Student: The site on this bacterial phosphopantothenoylcysteine decarboxylase mixes greasy helix and strand side chains with charged neighbors. How does a nanobody cover such a surface?

Target: MLLRDRKMIVTGGPTREWLDPVRFISNPSTGRMGVAIAEACFGRSKDTVFIHGPIYAELLNAKKFRCTPVETTEDMLKAVLKELEENSVLIMAAAPADYSPENKVVKK

Starting nanobody: QVQLQESGGGLVQAGGSLRLSCAASGNISSIGIVGWYRQAPGKEREFVAAILSSGRTLYADSVKGRFTISRDNAKNTVYLQMNSLKPEDTAVYYCASVHNAYWGQGTQVTVSS

Computed backbone of the complex, before any changes:
Amino acid sequence: MLLRDRKMIVTGGPTREWLDPVRFISNPSTGRMGVAIAEACFGRSKDTVFIHGPIYAELLNAKKFRCTPVETTEDMLKAVLKELEENSVLIMAAAPADYSPENKVVKK
Amino acid sequence: QVQLQESGGGLVQAGGSLRLSCAASGNISSIGIVGWYRQAPGKEREFVAAILSSGRTLYADSVKGRFTISRDNAKNTVYLQMNSLKPEDTAVYYCASVHNAYWGQGTQVTVSS
Repeated sequence: MLLRDRKMIVTGGPTREWLDPVRFISNPSTGRMGVAIAEACFGRSKDTVFIHGPIYAELLNAKKFRCTPVETTEDMLKAVLKELEENSVLIMAAAPADYSPENKVVKK
Repeated sequence: QVQLQESGGGLVQAGGSLRLSCAASGNISSIGIVGWYRQAPGKEREFVAAILSSGRTLYADSVKGRFTISRDNAKNTVYLQMNSLKPEDTAVYYCASVHNAYWGQGTQVTVSS
């Protein structure tokens, strides 16, 4: 199947996993790789969506592809699953945290 | 290439249960996120549940508490346990490998009232 017929789902930037209302764990990422990949896909694919964590808004200035801002790893995954279609391809340029509140955090 | 095949569909009365299987073949040691989707006649395909390689799970609100997704890596299989089935759960159920959107051919689930 040609790239022209594909929906490209590109993830980028960091995610945040909150430890408490003030502190979070985040992976280092600026989002530049994800933006570059999304831009390259936009002109060559049927559709391109960039699902991204917190990144500087300047990286998205004048970009024409659809953007979906998310904050946490779970929200990024939910956005990917919502966008998935039969002809989609996922390109992960984000480094989502491998933390789950249910698996990694003891709460009282 | 990974190929996916669903099984376990059928006709069941409302309130009943079914377990769907999604068997993966090929080089599945790197199979990542697997999702279940469903499509009723005349409706768009909708997300049902997903399981990550870590074992973390996600569910659509419409099935939360009734459906359970699990995986058995030794058998290269993902399961969808569907309890308390309702007529609105009637659909063709598809499994998909999320990274490259490999889709199974689907299995019909019909819930009679």

Tutor: Every structure and outcome here is computed, and none is measured. Numbering runs sequentially along each chain, without an antibody scheme. Edited residues are the binder's, and those they touch are the target's. Each step is compared with the parent sequence, the best design so far.

Student: In CDR3, Val98 rests against Leu81 and Leu84. Is Val98Glu likely to reinforce the interaction?

Tutor: No, it is predicted to undermine it. No reliable pose emerges, probably because a charge suits those leucines poorly.

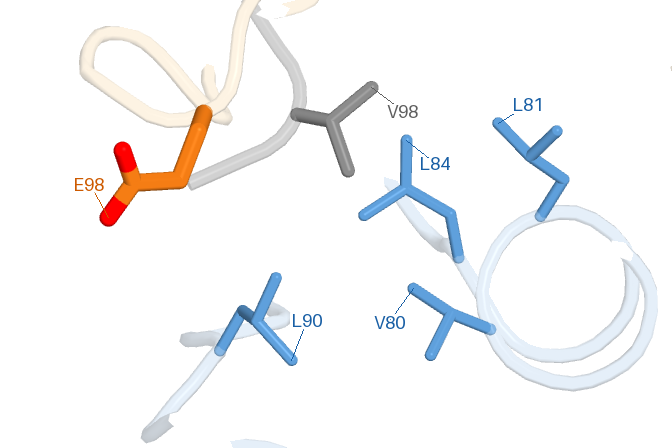
Val98Glu near target Leu81 and Leu84, with the old side chain gray, the new orange and the target blue. Each close-up shows one of several predicted models, with close polar atoms joined by dashes; the text counts only contacts that most of the models share.

Student: Asn100, also in CDR3, grazes Ser88. Does Asn100Asp bind more tightly or more loosely?

Tutor: Neither; predicted binding is about the same, so the parent stays. Aspartate grazes Ser88 too, and so light a contact seems indifferent to charge.

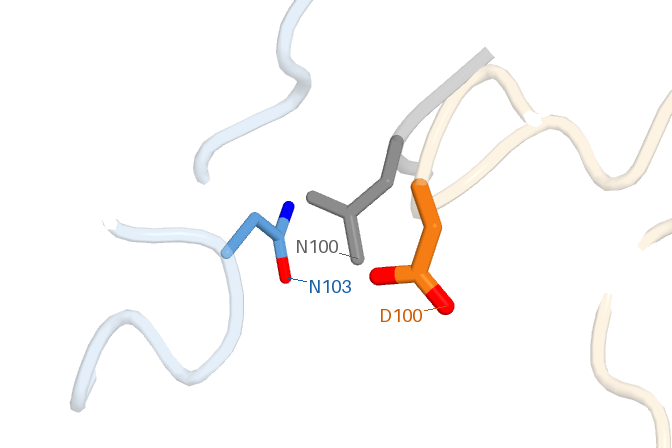
Asn100Asp near target Asn103.

Student: In CDR2, Leu52 touches Leu77, while Leu58 lies across Glu74, Leu77 and Lys78. After Leu52Pro, Leu58Phe and Val98Ile, is binding more or less avid?

Tutor: Far less, the prediction suggests, with no dependable pose. Reshaping three packing residues may spoil the fit, but none can be singled out.

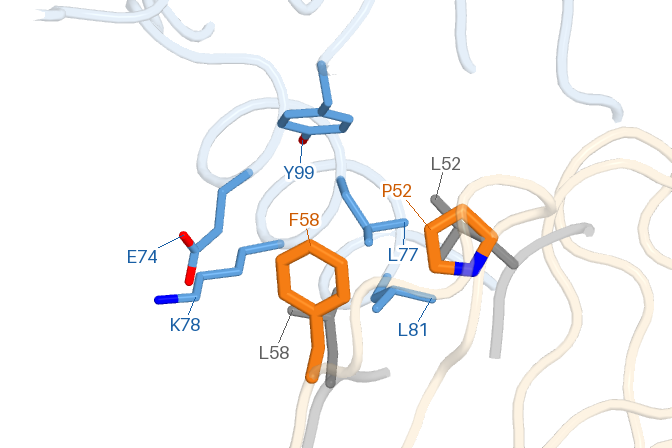
Leu58Phe and Leu52Pro near target Glu74, Leu77 and Lys78.

Student: Ile33 in CDR1 brushes Leu77, and Arg56 in CDR2 forms a salt bridge with Glu74. Is binding preserved, improved or reduced by Ile33Pro, Leu52Ile and Arg56Gly?

Tutor: Reduced, as modelled, and the placement is uncertain. Glycine cannot make that salt bridge and proline constrains the backbone, so either might contribute.

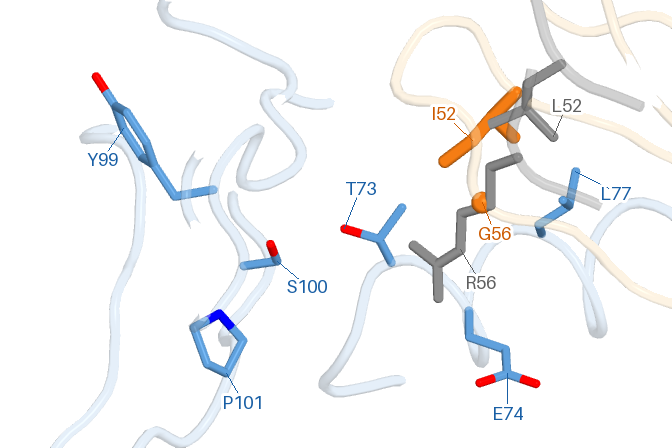
Arg56Gly and Leu52Ile near target Glu74 and Leu77.

Student: CDR3's His99 leans on Met92. Are Ile33Val, Val98Ser and His99Asp worth trying together?

Tutor: Probably not; binding is predicted to fall sharply. No clear pose remains, perhaps because smaller, more polar residues cover the greasy surface poorly.

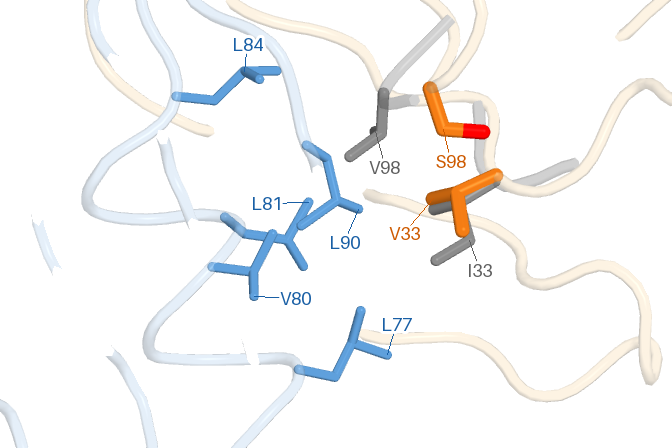
Val98Ser and Ile33Val near target Leu77, Leu81 and Leu84.

Student: Is Val98Leu alone likely to reinforce the contact with Leu81 and Leu84?

Tutor: No, binding is likely undermined badly, with no trustworthy pose. Leucine is nonpolar but longer, so this spot seems to demand valine's compact shape too.

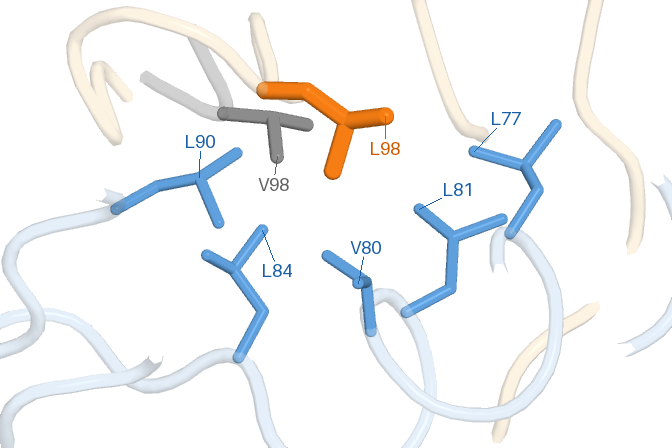
Val98Leu near target Val80, Leu81 and Leu84.

Student: In CDR2, Ala50 touches Leu81, and Ser54 has no lasting contact. Do Ala50Arg, Ser54Thr and Leu58Ile tighten or loosen binding?

Tutor: They loosen it greatly in the prediction, leaving the pose unresolved. A long, charged arginine against Leu81 is a suspect, though it is not isolated.

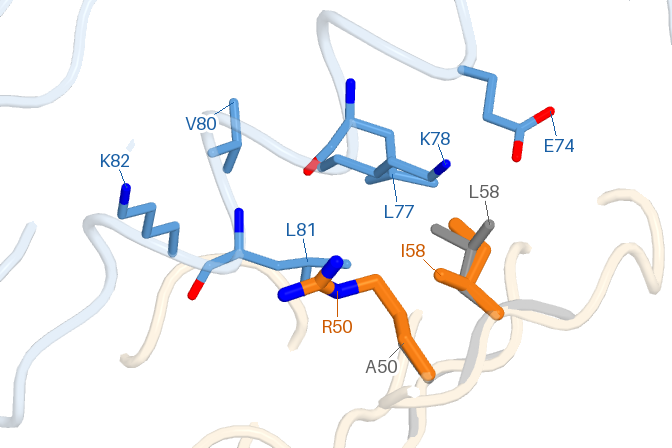
Leu58Ile and Ala50Arg near target Leu77, Lys78 and Leu81.

Student: With just Ala50Leu facing Leu81, is binding more or less avid?

Tutor: Much less, as computed. No convincing pose appears. Both replacements here are larger than alanine, which suggests there is little room.

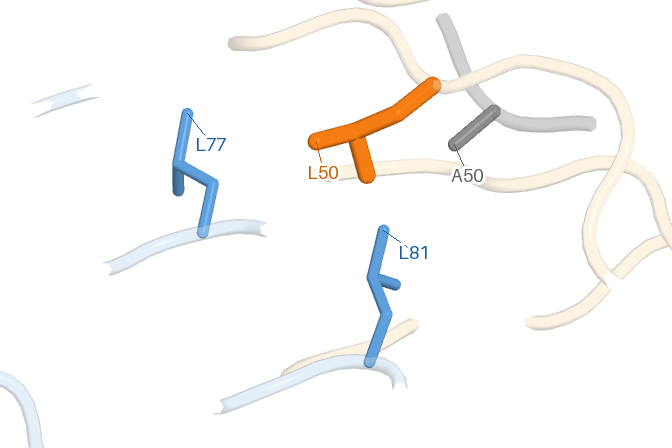
Ala50Leu near target Leu77 and Leu81.

Student: Ile33 only skims Leu77. Does Ile33Trp preserve, improve or reduce binding?

Tutor: It improves predicted binding and gives the new parent sequence. Tryptophan reaches Leu77, Val80, Leu90 and Met92, although binder Leu58 lets go of Lys78. The broad ring probably covers nonpolar surface that isoleucine cannot reach.

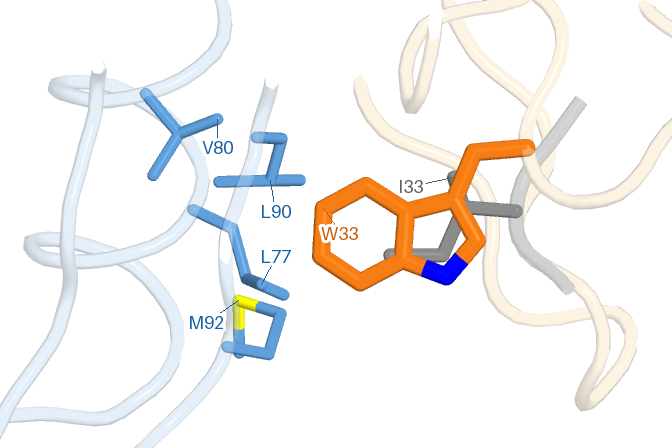
Ile33Trp near target Leu77, Val80, Leu90 and Met92.

Student: Leu52 sits against Leu77. Is Leu52Phe worth it?

Tutor: Probably not; a steep drop is predicted, and no firm pose emerges. A rigid ring may not fit where leucine does.

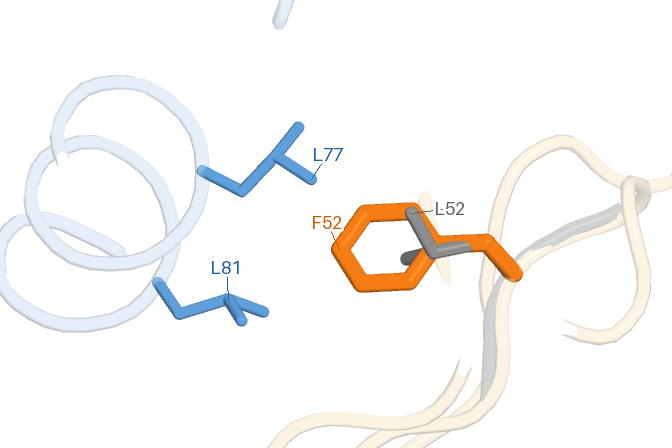
Leu52Phe near target Leu77 and Leu81.

Student: Trp33 spans its nonpolar patch, Leu52 meets Leu77, and Ser54 is free. Are Trp33Leu, Leu52Met and Ser54Phe likely to reinforce the interaction?

Tutor: No, they likely undermine it. The pose shifts: Leu33 and Met52 touch only Leu77, and Phe54 grazes target Asp98. Binder Leu58 regains Lys78, but binder His99 loses a backbone hydrogen bond with Leu90. That loss and the reduced coverage may both matter.

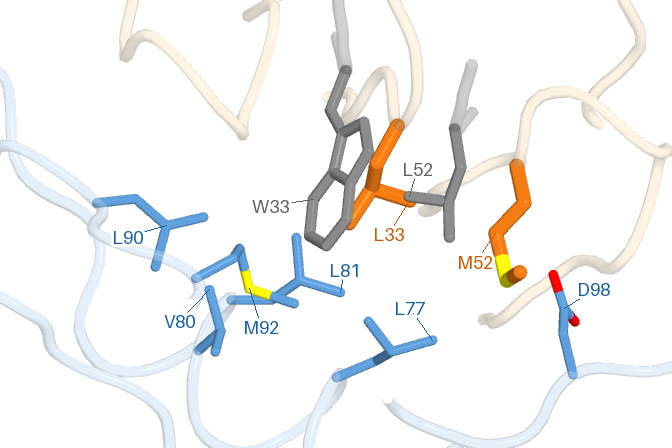
Trp33Leu and Leu52Met near target Leu77, Val80, Leu90 and Met92.

Student: In CDR3, Asn100 grazes Arg6 and Ser88, and Ala101 rests on Ser88. Do Trp33Met, Asn100Asp and Ala101Gly bind more tightly or more loosely?

Tutor: More tightly, by prediction, and this becomes the parent sequence. Met33 trades tryptophan's contacts for Leu81, Asp100 makes a backbone hydrogen bond to Arg6, and Gly101 bonds backbone to backbone with Asn87 and Ser88. Glycine may let the loop settle along the target's strand. Still, the edits come together, and Asn100Asp alone was neutral earlier.

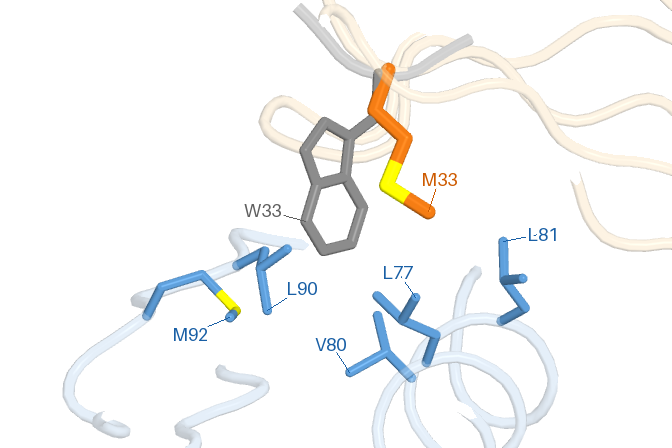
Trp33Met near target Leu77, Leu81, Leu90 and Met92.

Student: Arg56 now only brushes Thr73, Glu74 and Leu77. His99 both presses on Leu90 and pairs with its backbone, and Asp100 bonds to Arg6. Is binding more or less avid after Arg56Gly, His99Asp and Asp100Asn?

Tutor: Far less, the modelling suggests. Both backbone bonds survive, but Gly56 has no stable contact and Asp99 does not pack against Leu90. Binder Met33 also loses Leu81, and binder Leu58 loses Leu77. Backbone pairing apparently cannot replace side-chain packing.

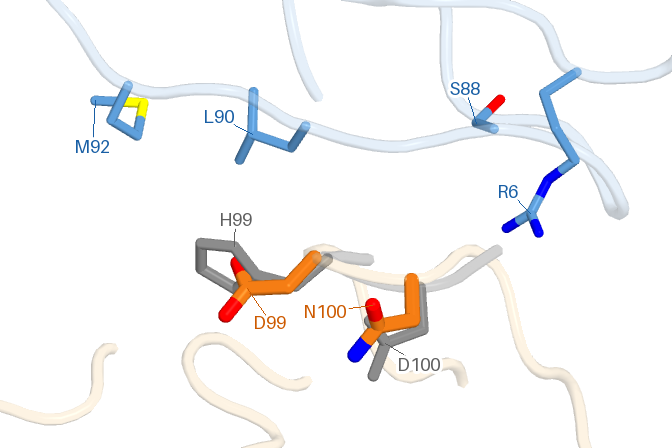
His99Asp and Asp100Asn near target Arg6, Ser88 and Leu90.

Student: Leu58 covers Glu74, Leu77 and Lys78, His99 holds Leu90, and Gly101 pairs with Asn87 and Ser88. Is binding preserved, improved or reduced by Leu58Asp, His99Ser and Gly101Gln?

Tutor: Greatly reduced, as predicted, with no credible pose. The edits may disturb both the helix contact and the strand pairing.

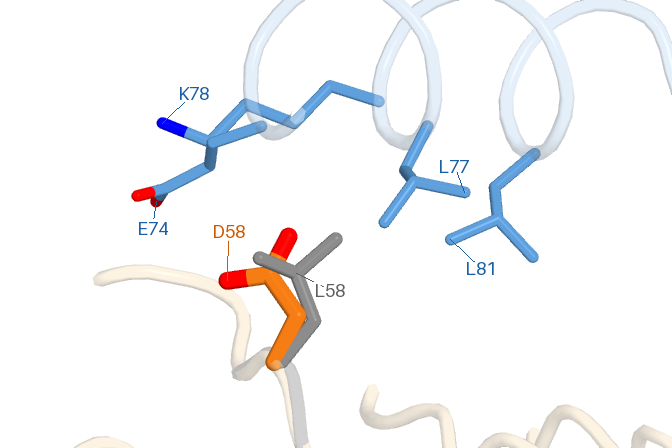
Leu58Asp near target Glu74, Leu77 and Lys78.

Student: Leu52 and Leu58 share Leu77, while Asp100 meets Arg6. Are Leu52Phe, Leu58Glu and Asp100Phe worth it?

Tutor: Probably not; predicted binding falls heavily and the pose is undefined. Leu52Phe was already costly alone, and a glutamate beside Glu74 could add repulsion.

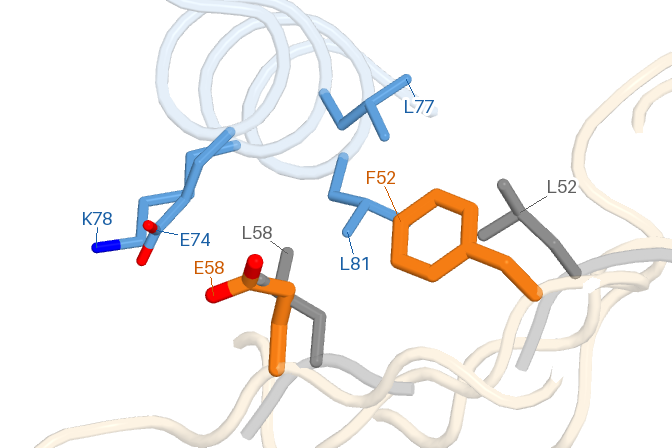
Leu58Glu and Leu52Phe near target Glu74, Leu77 and Lys78.

Student: Is Leu58Gln alone likely to reinforce the hold on Glu74, Leu77 and Lys78?

Tutor: No, it is predicted to weaken binding severely. The pose moves, Gln58 lands on Leu81, and binder Met33 loses that contact. Even among charged neighbors, leucine's nonpolar shape seems to fit best.

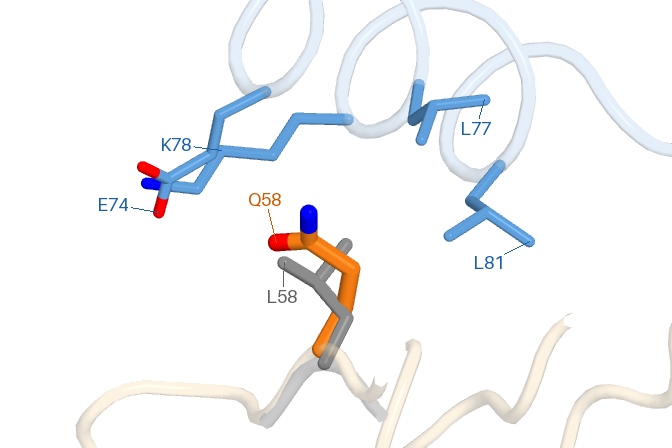
Leu58Gln near target Glu74, Leu77, Lys78 and Leu81.

Student: Which design is best overall?

Tutor: The one carrying Ile33Met, Asn100Asp and Ala101Gly. Its predicted binding is far better than the start's, though the modelled interface is only moderately certain.

Final nanobody: QVQLQESGGGLVQAGGSLRLSCAASGNISSIGMVGWYRQAPGKEREFVAAILSSGRTLYADSVKGRFTISRDNAKNTVYLQMNSLKPEDTAVYYCASVHDGYWGQGTQVTVSS

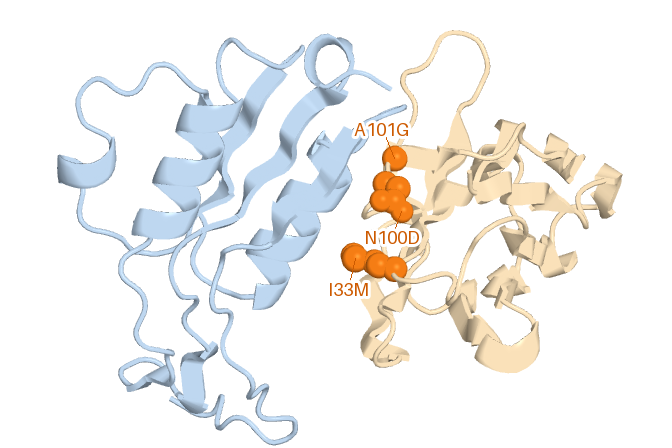
The final complex, with the target pale blue, the binder pale orange and changed side chains as orange spheres.

Student: So what does this target want?

Tutor: The predictions favor close nonpolar packing around target Leu77, Leu81 and Leu84. On the binder, that means small Ala50, compact Val98, and leucines at 52 and 58. Position 33 can gain from longer reach, with tryptophan alone or methionine alongside the CDR3 edits.

They also favor CDR3 lying along the target's strand, with His99 against Leu90, Asp100 at Arg6, and Gly101 at Asn87 and Ser88. The unedited framework completes the modelled interface: Tyr37 and Phe47 meet Leu81, Trp103 covers Leu84 through Glu86, and Arg45 forms a salt bridge with Glu86.

The predictions argue against extra bulk at binder positions 50, 52 and 98, charge at 98, and polar replacements at 58.